Q: What are the two sequences?

A: The target is a pantoate--beta-alanine ligase-like protein from flowering plants (Mesangiospermae), possibly a single domain of it: MSLPINKSLSIAKFAVQTGQVSCKELINSVMQEISESGGKIDYAEIEDQESLEAVEEIKKPIVFCIAAWFGKVRLIDDIEISV

The starting binder is a 126-residue nanobody: EVQLQASGGGLVQAGGSLRLSCAASGRTSDIDLVAWFRQAPGKEREFVTAILWFSGLTSYTDSVKGRFTISRDNAKNTVYLEMNSLKPEDTAVYYCATMRVNSDFNALDESSYDYWGQGTQVTVSS

Computed backbone of the complex, before any changes:
Amino acid sequence: MSLPINKSLSIAKFAVQTGQVSCKELINSVMQEISESGGKIDYAEIEDQESLEAVEEIKKPIVFCIAAWFGKVRLIDDIEISV
Amino acid sequence: EVQLQASGGGLVQAGGSLRLSCAASGRTSDIDLVAWFRQAPGKEREFVTAILWFSGLTSYTDSVKGRFTISRDNAKNTVYLEMNSLKPEDTAVYYCATMRVNSDFNALDESSYDYWGQGTQVTVSS
Repeated sequence: MSLPINKSLSIAKFAVQTGQVSCKELINSVMQEISESGGKIDYAEIEDQESLEAVEEIKKPIVFCIAAWFGKVRLIDDIEISV
Repeated sequence: EVQLQASGGGLVQAGGSLRLSCAASGRTSDIDLVAWFRQAPGKEREFVTAILWFSGLTSYTDSVKGRFTISRDNAKNTVYLEMNSLKPEDTAVYYCATMRVNSDFNALDESSYDYWGQGTQVTVSS
């Protein structure tokens, strides 16, 4: 059984692999999935893997980081996504 | 071990519709992602569409967007591919495949898929 955040990051990786290029749309998608799973978003951010600066479009490898509350438990995970 | 049974193929005129089914049995808790690939005569097998089992999130290759719809029925462990507005270039053997996702998966790479059905032929006549 995978943790809800790990599943959401796998969703993000799937979306990028299959053509998603908008960071805003990807973040919104993941936030929606976590909320539907009963989580409360603390933060969700996509950064360029090398510079660690925020990006608007996914053209280079990124790191997607998310933290969310499930009840009193705060879960944090990230994933590196290559394009 | 997961067994996949693809069915629903056939001959149809251009502009027609078909519905493919991929029924899964065995260790179905190992299914995180289900995809359809297709192989036209003389071509390499290519990604068509996939659905993440838990979330229902879908994706489609560009050539089928707006015409094909993937869906799932968790109670029956079955994935469907509804194909509308079919074109002769859609002619192929269609395969369903599944994987358990991990940090290194690639949904477009057939080597990432753990289990494969035997395929079902779709032929679209002009």

Q: Where do they meet?

A: The site is largely helical. Target F14 lies at its center, against binder L33, A50, L52, L57, S59, F105 and A107. The binder's CDR2 also covers target I11 and hydrogen bonds to target T18, while the CDR3 backbone hydrogen bonds to target K13 and Q17. Numbering runs sequentially along each chain and follows no antibody scheme. All structures and effects on binding here are computed, and none has been measured.

Q: Each step makes substitutions in the parent sequence, the best binder so far. What does I51->L do?

A: It ranks level with the parent sequence. Neither side chain at this CDR2 position keeps in contact with the target, which may be why the swap matters little. Binder F47, in the framework, loses touch with target T18 at no evident cost. The substitution is not kept.

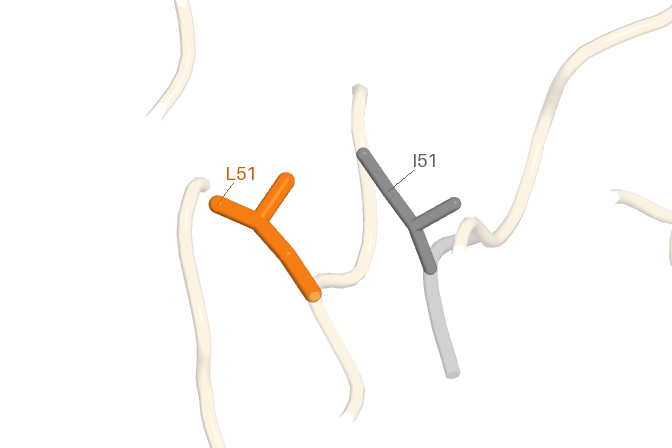
I51->L has no target residue near enough to draw; close-ups show the old side chain in gray, the new one in orange and target residues in blue. Throughout, dashed lines are the polar contacts of just the one model drawn; only those that persist from model to model count as bonds in the text.

Q: What about F105->I + N106->T in CDR3?

A: Predicted affinity is essentially unchanged, and the parent sequence stays. Binder F105 lies against target S10, K13, F14 and Q17, and binder N106 against Q17, whereas their replacements only graze the target. The binder shifts, giving up several contacts with target F14 and K13, but its S55 reaches target S29 and its L57 reaches target E25. The gains may offset the losses.

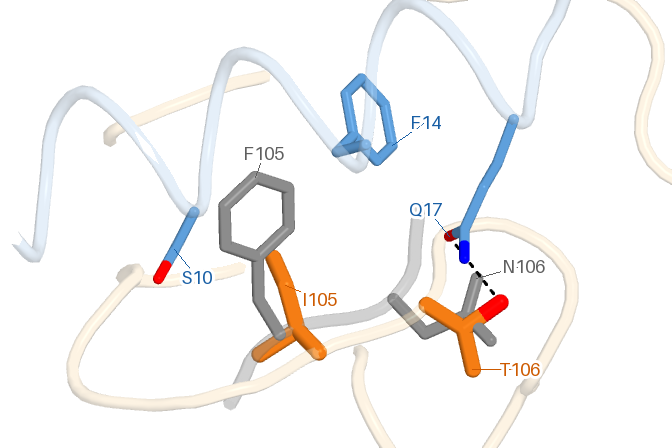
F105->I + N106->T beside target S10, F14 and Q17, with the old binder overlaid on the new pose.

Q: And L52->I in CDR2?

A: The variant ranks about the same and is set aside. Leucine rests on target I11 and F14. Isoleucine is equally hydrophobic, but this complex cannot be modelled reliably, so its contacts are unknown.

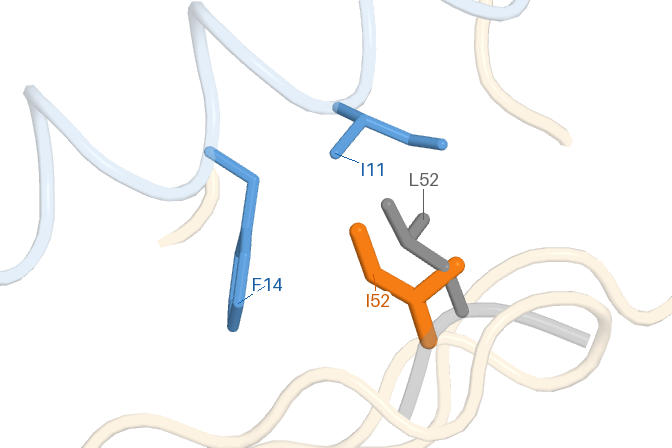
L52->I with target I11 and F14.

Q: How does S55->W fare?

A: It is expected to reduce affinity, so serine stays. This small CDR2 residue sits against target I11. Tryptophan may be too bulky there, though no dependable pose emerges to confirm a clash.

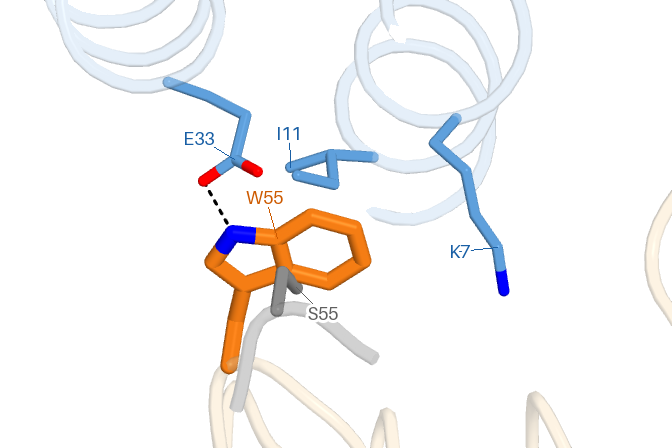
S55->W with target K7, I11 and E33.

Q: What follows from D104->Q?

A: The ranking hardly moves, and the parent sequence is retained. The CDR3 aspartate only brushes target K13, so its charge may contribute little. The glutamine variant's placement is uncertain.

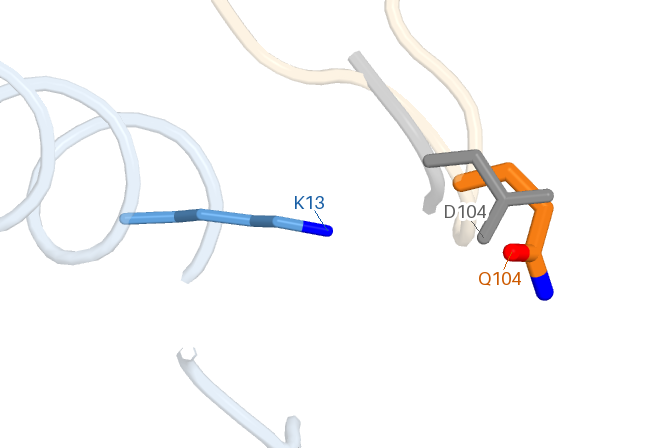
D104->Q next to target K13.

Q: What does S55->A do?

A: It is an equally good predicted binder and is not adopted. Alanine touches target I11 as serine does, while binder F47 slips off target T18. The serine hydroxyl appears dispensable in this pose.

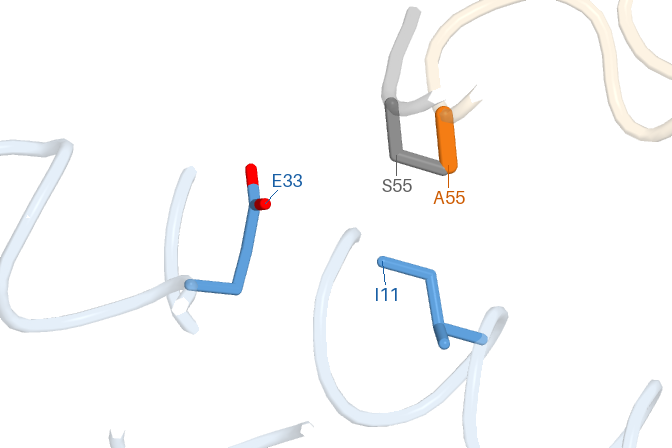
S55->A with target I11 and E33.

Q: And S59->N + D104->F?

A: The pair ranks worse and is dropped. Binder S59, in CDR2, touches target F14 and hydrogen bonds to both the side chain and backbone of target T18. Asparagine could disturb that fit, or phenylalanine could be awkward near target K13. Without a trustworthy pose, and with neither substitution tried alone, the cause is unresolved.

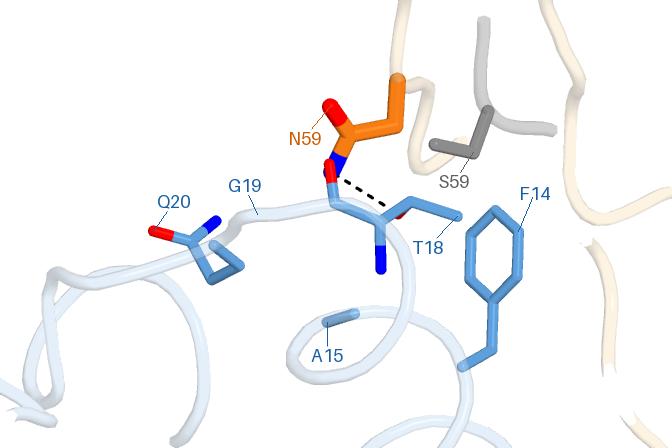
S59->N among target F14, A15, T18, G19 and Q20.

Q: What about S59->V alone?

A: No clear change in affinity is predicted, and serine stays. Valine cannot make the hydroxyl's hydrogen bonds to target T18, which suggests they are not essential here. The variant's pose is too uncertain to show whether anything compensates.

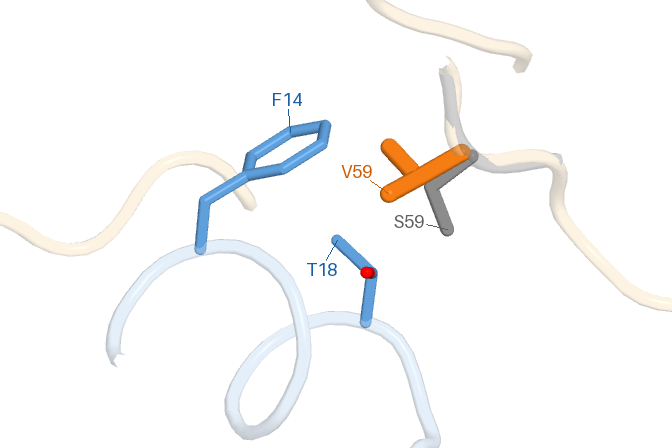
S59->V with target F14 and T18, the variant overlaid on the earlier design's pose.

Q: How does L57->K compare?

A: It ranks alongside the parent sequence and is not kept. The CDR2 leucine lies against target I11 and F14, which lysine only skims. That packing seems to count for little in this arrangement.

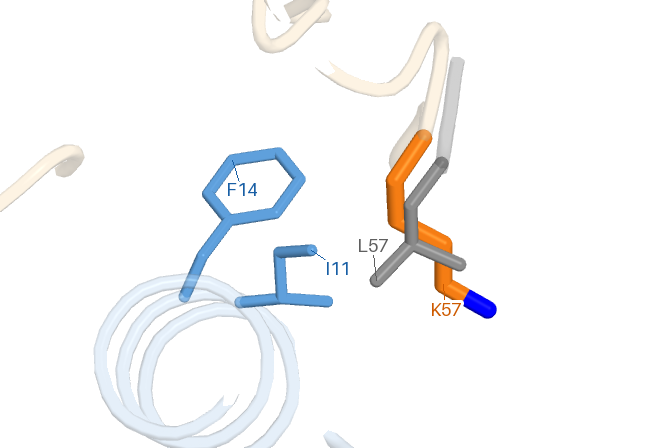
L57->K near target I11 and F14.

Q: And L57->F?

A: Expected binding strength is about the same, so leucine remains. The ring keeps target I11 and F14 and extends to A15, Q20, E25, L26 and S29. The contacts do not explain why this wider footprint brings no gain.

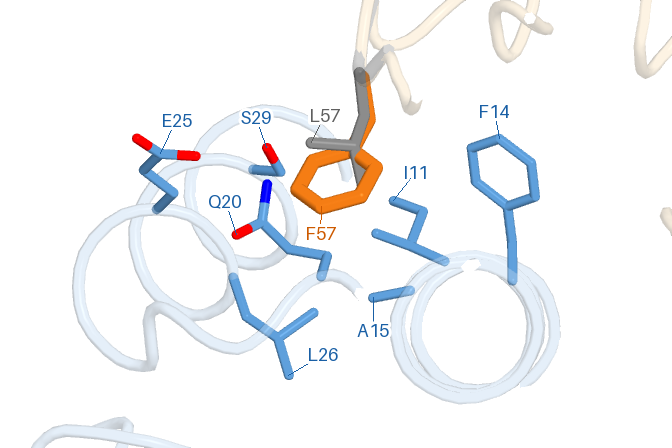
L57->F among target I11, F14, A15, Q20, E25, L26 and S29, with the old binder overlaid on the new pose.

Q: What happens with L33->V in CDR1?

A: It is expected to be a much stronger binder and becomes the parent sequence. Valine still touches target F14, but the whole binder shifts. Binder D32 now rests on target I11, and binder S55 meets target S29 and hydrogen bonds to it. Binder L57 and S59 leave target F14, and binder S103 loses its backbone hydrogen bond to target K13.

The shorter side chain plausibly lets the nanobody settle better around target F14. A shift with several of the same features accompanies F105->I + N106->T without a gain, so movement alone is probably not the full explanation.

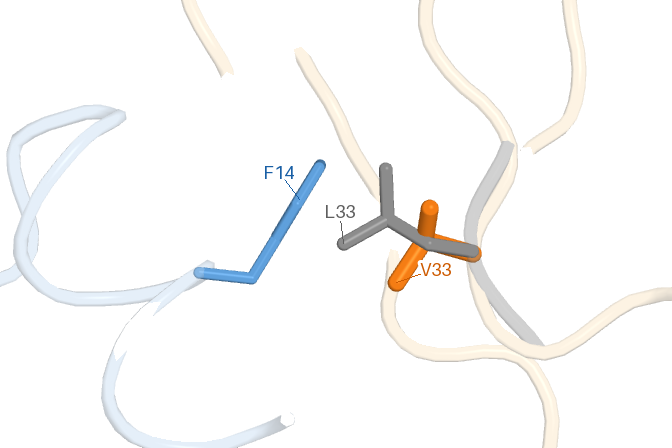
L33->V against target F14, with the old binder overlaid on the new pose.

Q: What does the neighboring D32->K do?

A: It ranks far worse and is discarded. The aspartate forms a salt bridge with target K7 as well as touching target I11. Lysine would replace that attraction with repulsion, a likely cause, although the variant has no reliable pose in which to check it.

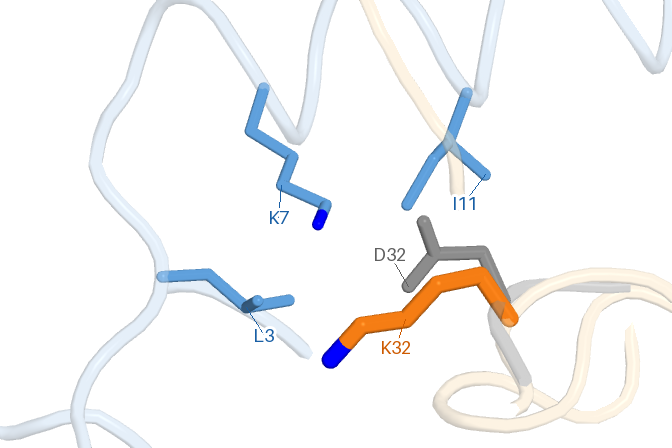
D32->K with target L3, K7 and I11, the variant overlaid on the earlier design's pose.

Q: What about L52->I, now alongside V33?

A: This time it is expected to enhance affinity, and it joins the parent sequence. Both side chains touch target I11 and F14, so the partners alone do not explain the gain. Isoleucine branches closer to the backbone and may fit this hydrophobic patch better in the shifted pose. A substitution that is neutral in one background can matter in another.

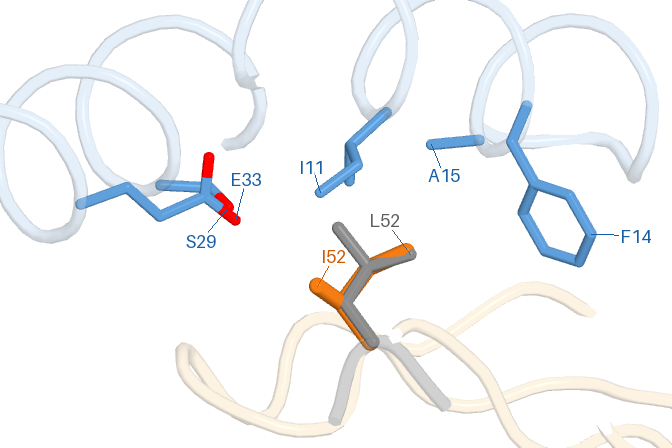
L52->I with target I11, F14, A15, S29 and E33.

Q: And S103->N + F105->H?

A: The result is a poorer predicted binder, which is not carried forward. Asparagine hydrogen bonds to target S10, which serine only grazes. Histidine keeps target F14 and hydrogen bonds to target Q17, but lacks phenylalanine's spread across S10 and K13. The new polar contacts may not repay the lost packing. Neither substitution is isolated, however, and an earlier pair replaces F105 without penalty.

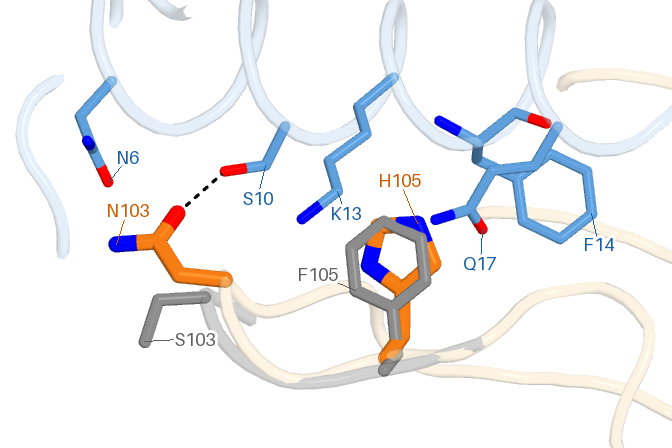
S103->N + F105->H with target N6, S10, K13, F14 and Q17.

Q: How does L108->V fare?

A: A large drop in affinity is predicted, so leucine stays. Both residues touch target T18 from CDR3, but with valine, binder F105 loses its packing against target Q17 and binder D32 leaves target I11. Leucine's extra reach may help seat the binder across the whole helix.

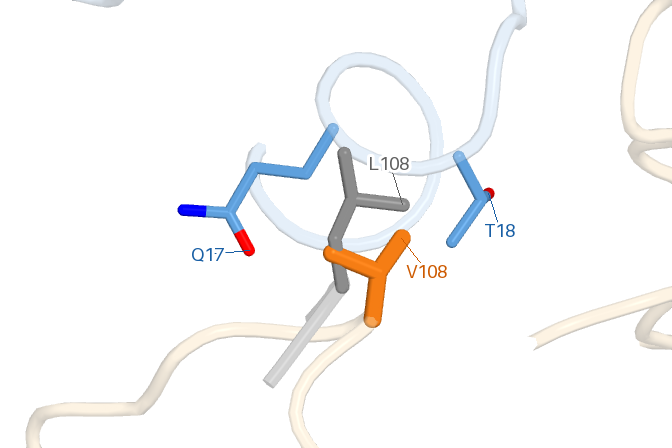
L108->V beside target Q17 and T18.

Q: What does L57->R do?

A: The variant is expected to be a far weaker binder and is rejected. In the current pose, leucine nestles among target Q20, E25, L26 and S29, of which arginine keeps only S29. Binder S55 loses target S29 and binder D32 loses target I11, though binder F105 gains a backbone hydrogen bond to target Q17. Lysine is tolerated here before the shift, so the penalty may reflect a poor fit in leucine's new surroundings more than charge itself.

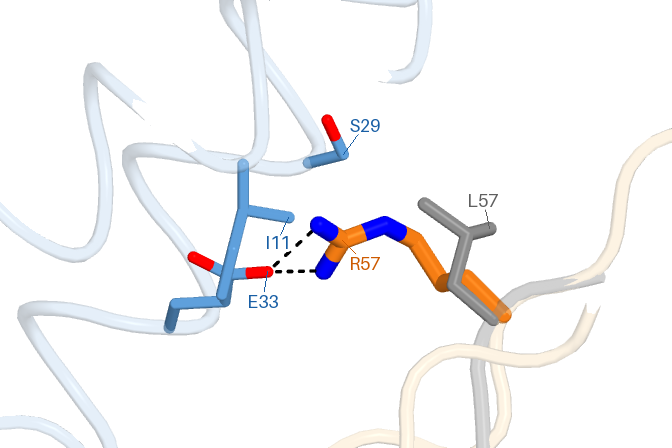
L57->R with target I11, S29 and E33, the old binder overlaid on the new pose.

Q: And F54->L + N102->Y?

A: Together they rank better, and both enter the parent sequence. In CDR2, phenylalanine lies against target Q32, E33 and E36. Leucine keeps E33 and E36, and its backbone hydrogen bonds to Q32. In CDR3, tyrosine only skims target S10, as asparagine does. The visible change is at position 54, but the credit cannot be divided.

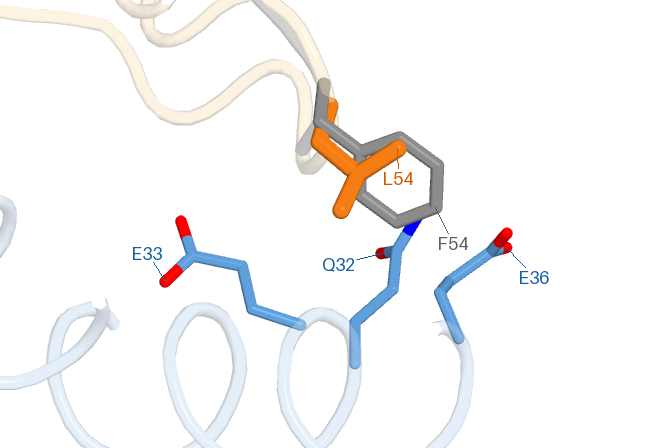
F54->L with target Q32, E33 and E36.

Q: Which design is best overall?

A: The one carrying L33->V + L52->I + F54->L + N102->Y. It ranks far better than the start, and its interface is predicted with confidence.

Its sequence is: EVQLQASGGGLVQAGGSLRLSCAASGRTSDIDVVAWFRQAPGKEREFVTAIIWLSGLTSYTDSVKGRFTISRDNAKNTVYLEMNSLKPEDTAVYYCATMRVYSDFNALDESSYDYWGQGTQVTVSS

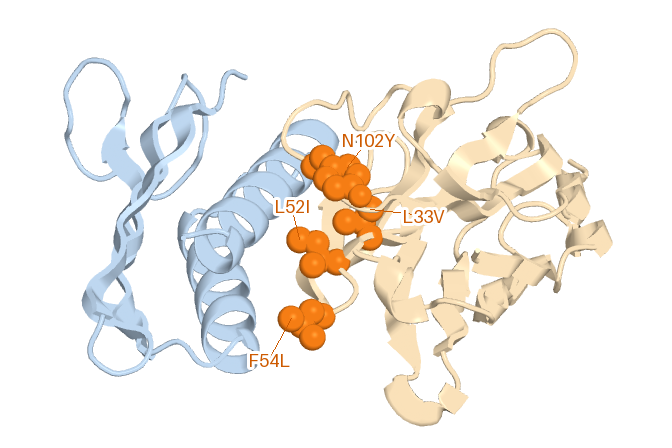
The final complex, with the target in pale blue, the binder in pale orange and side chains that differ from the start as orange spheres.

Q: What does this target want from a binder?

A: The predictions favor a well-fitted hydrophobic surface around target F14 and I11. Binder V33, A50, M99, F105, A107 and Y113 surround F14, while binder I52 and V101 meet I11. Compact, branched side chains do best among those tried at 33 and 52, with isoleucine helping only once valine is present.

Around that core, they favor an acidic binder residue at 32 facing target K7, the full length of leucine at 108 against target T18, and leucine at 57 by target L26. A small residue suits 55, where serine hydrogen bonds to target S29. Binder L54 and Y102 are favored as a pair.

The substitutions to avoid are lysine at 32, tryptophan at 55, valine at 108 and, in the shifted pose, arginine at 57, along with the pairs S59->N + D104->F and S103->N + F105->H. A wider footprint or added hydrogen bonds alone do not reliably raise predicted affinity.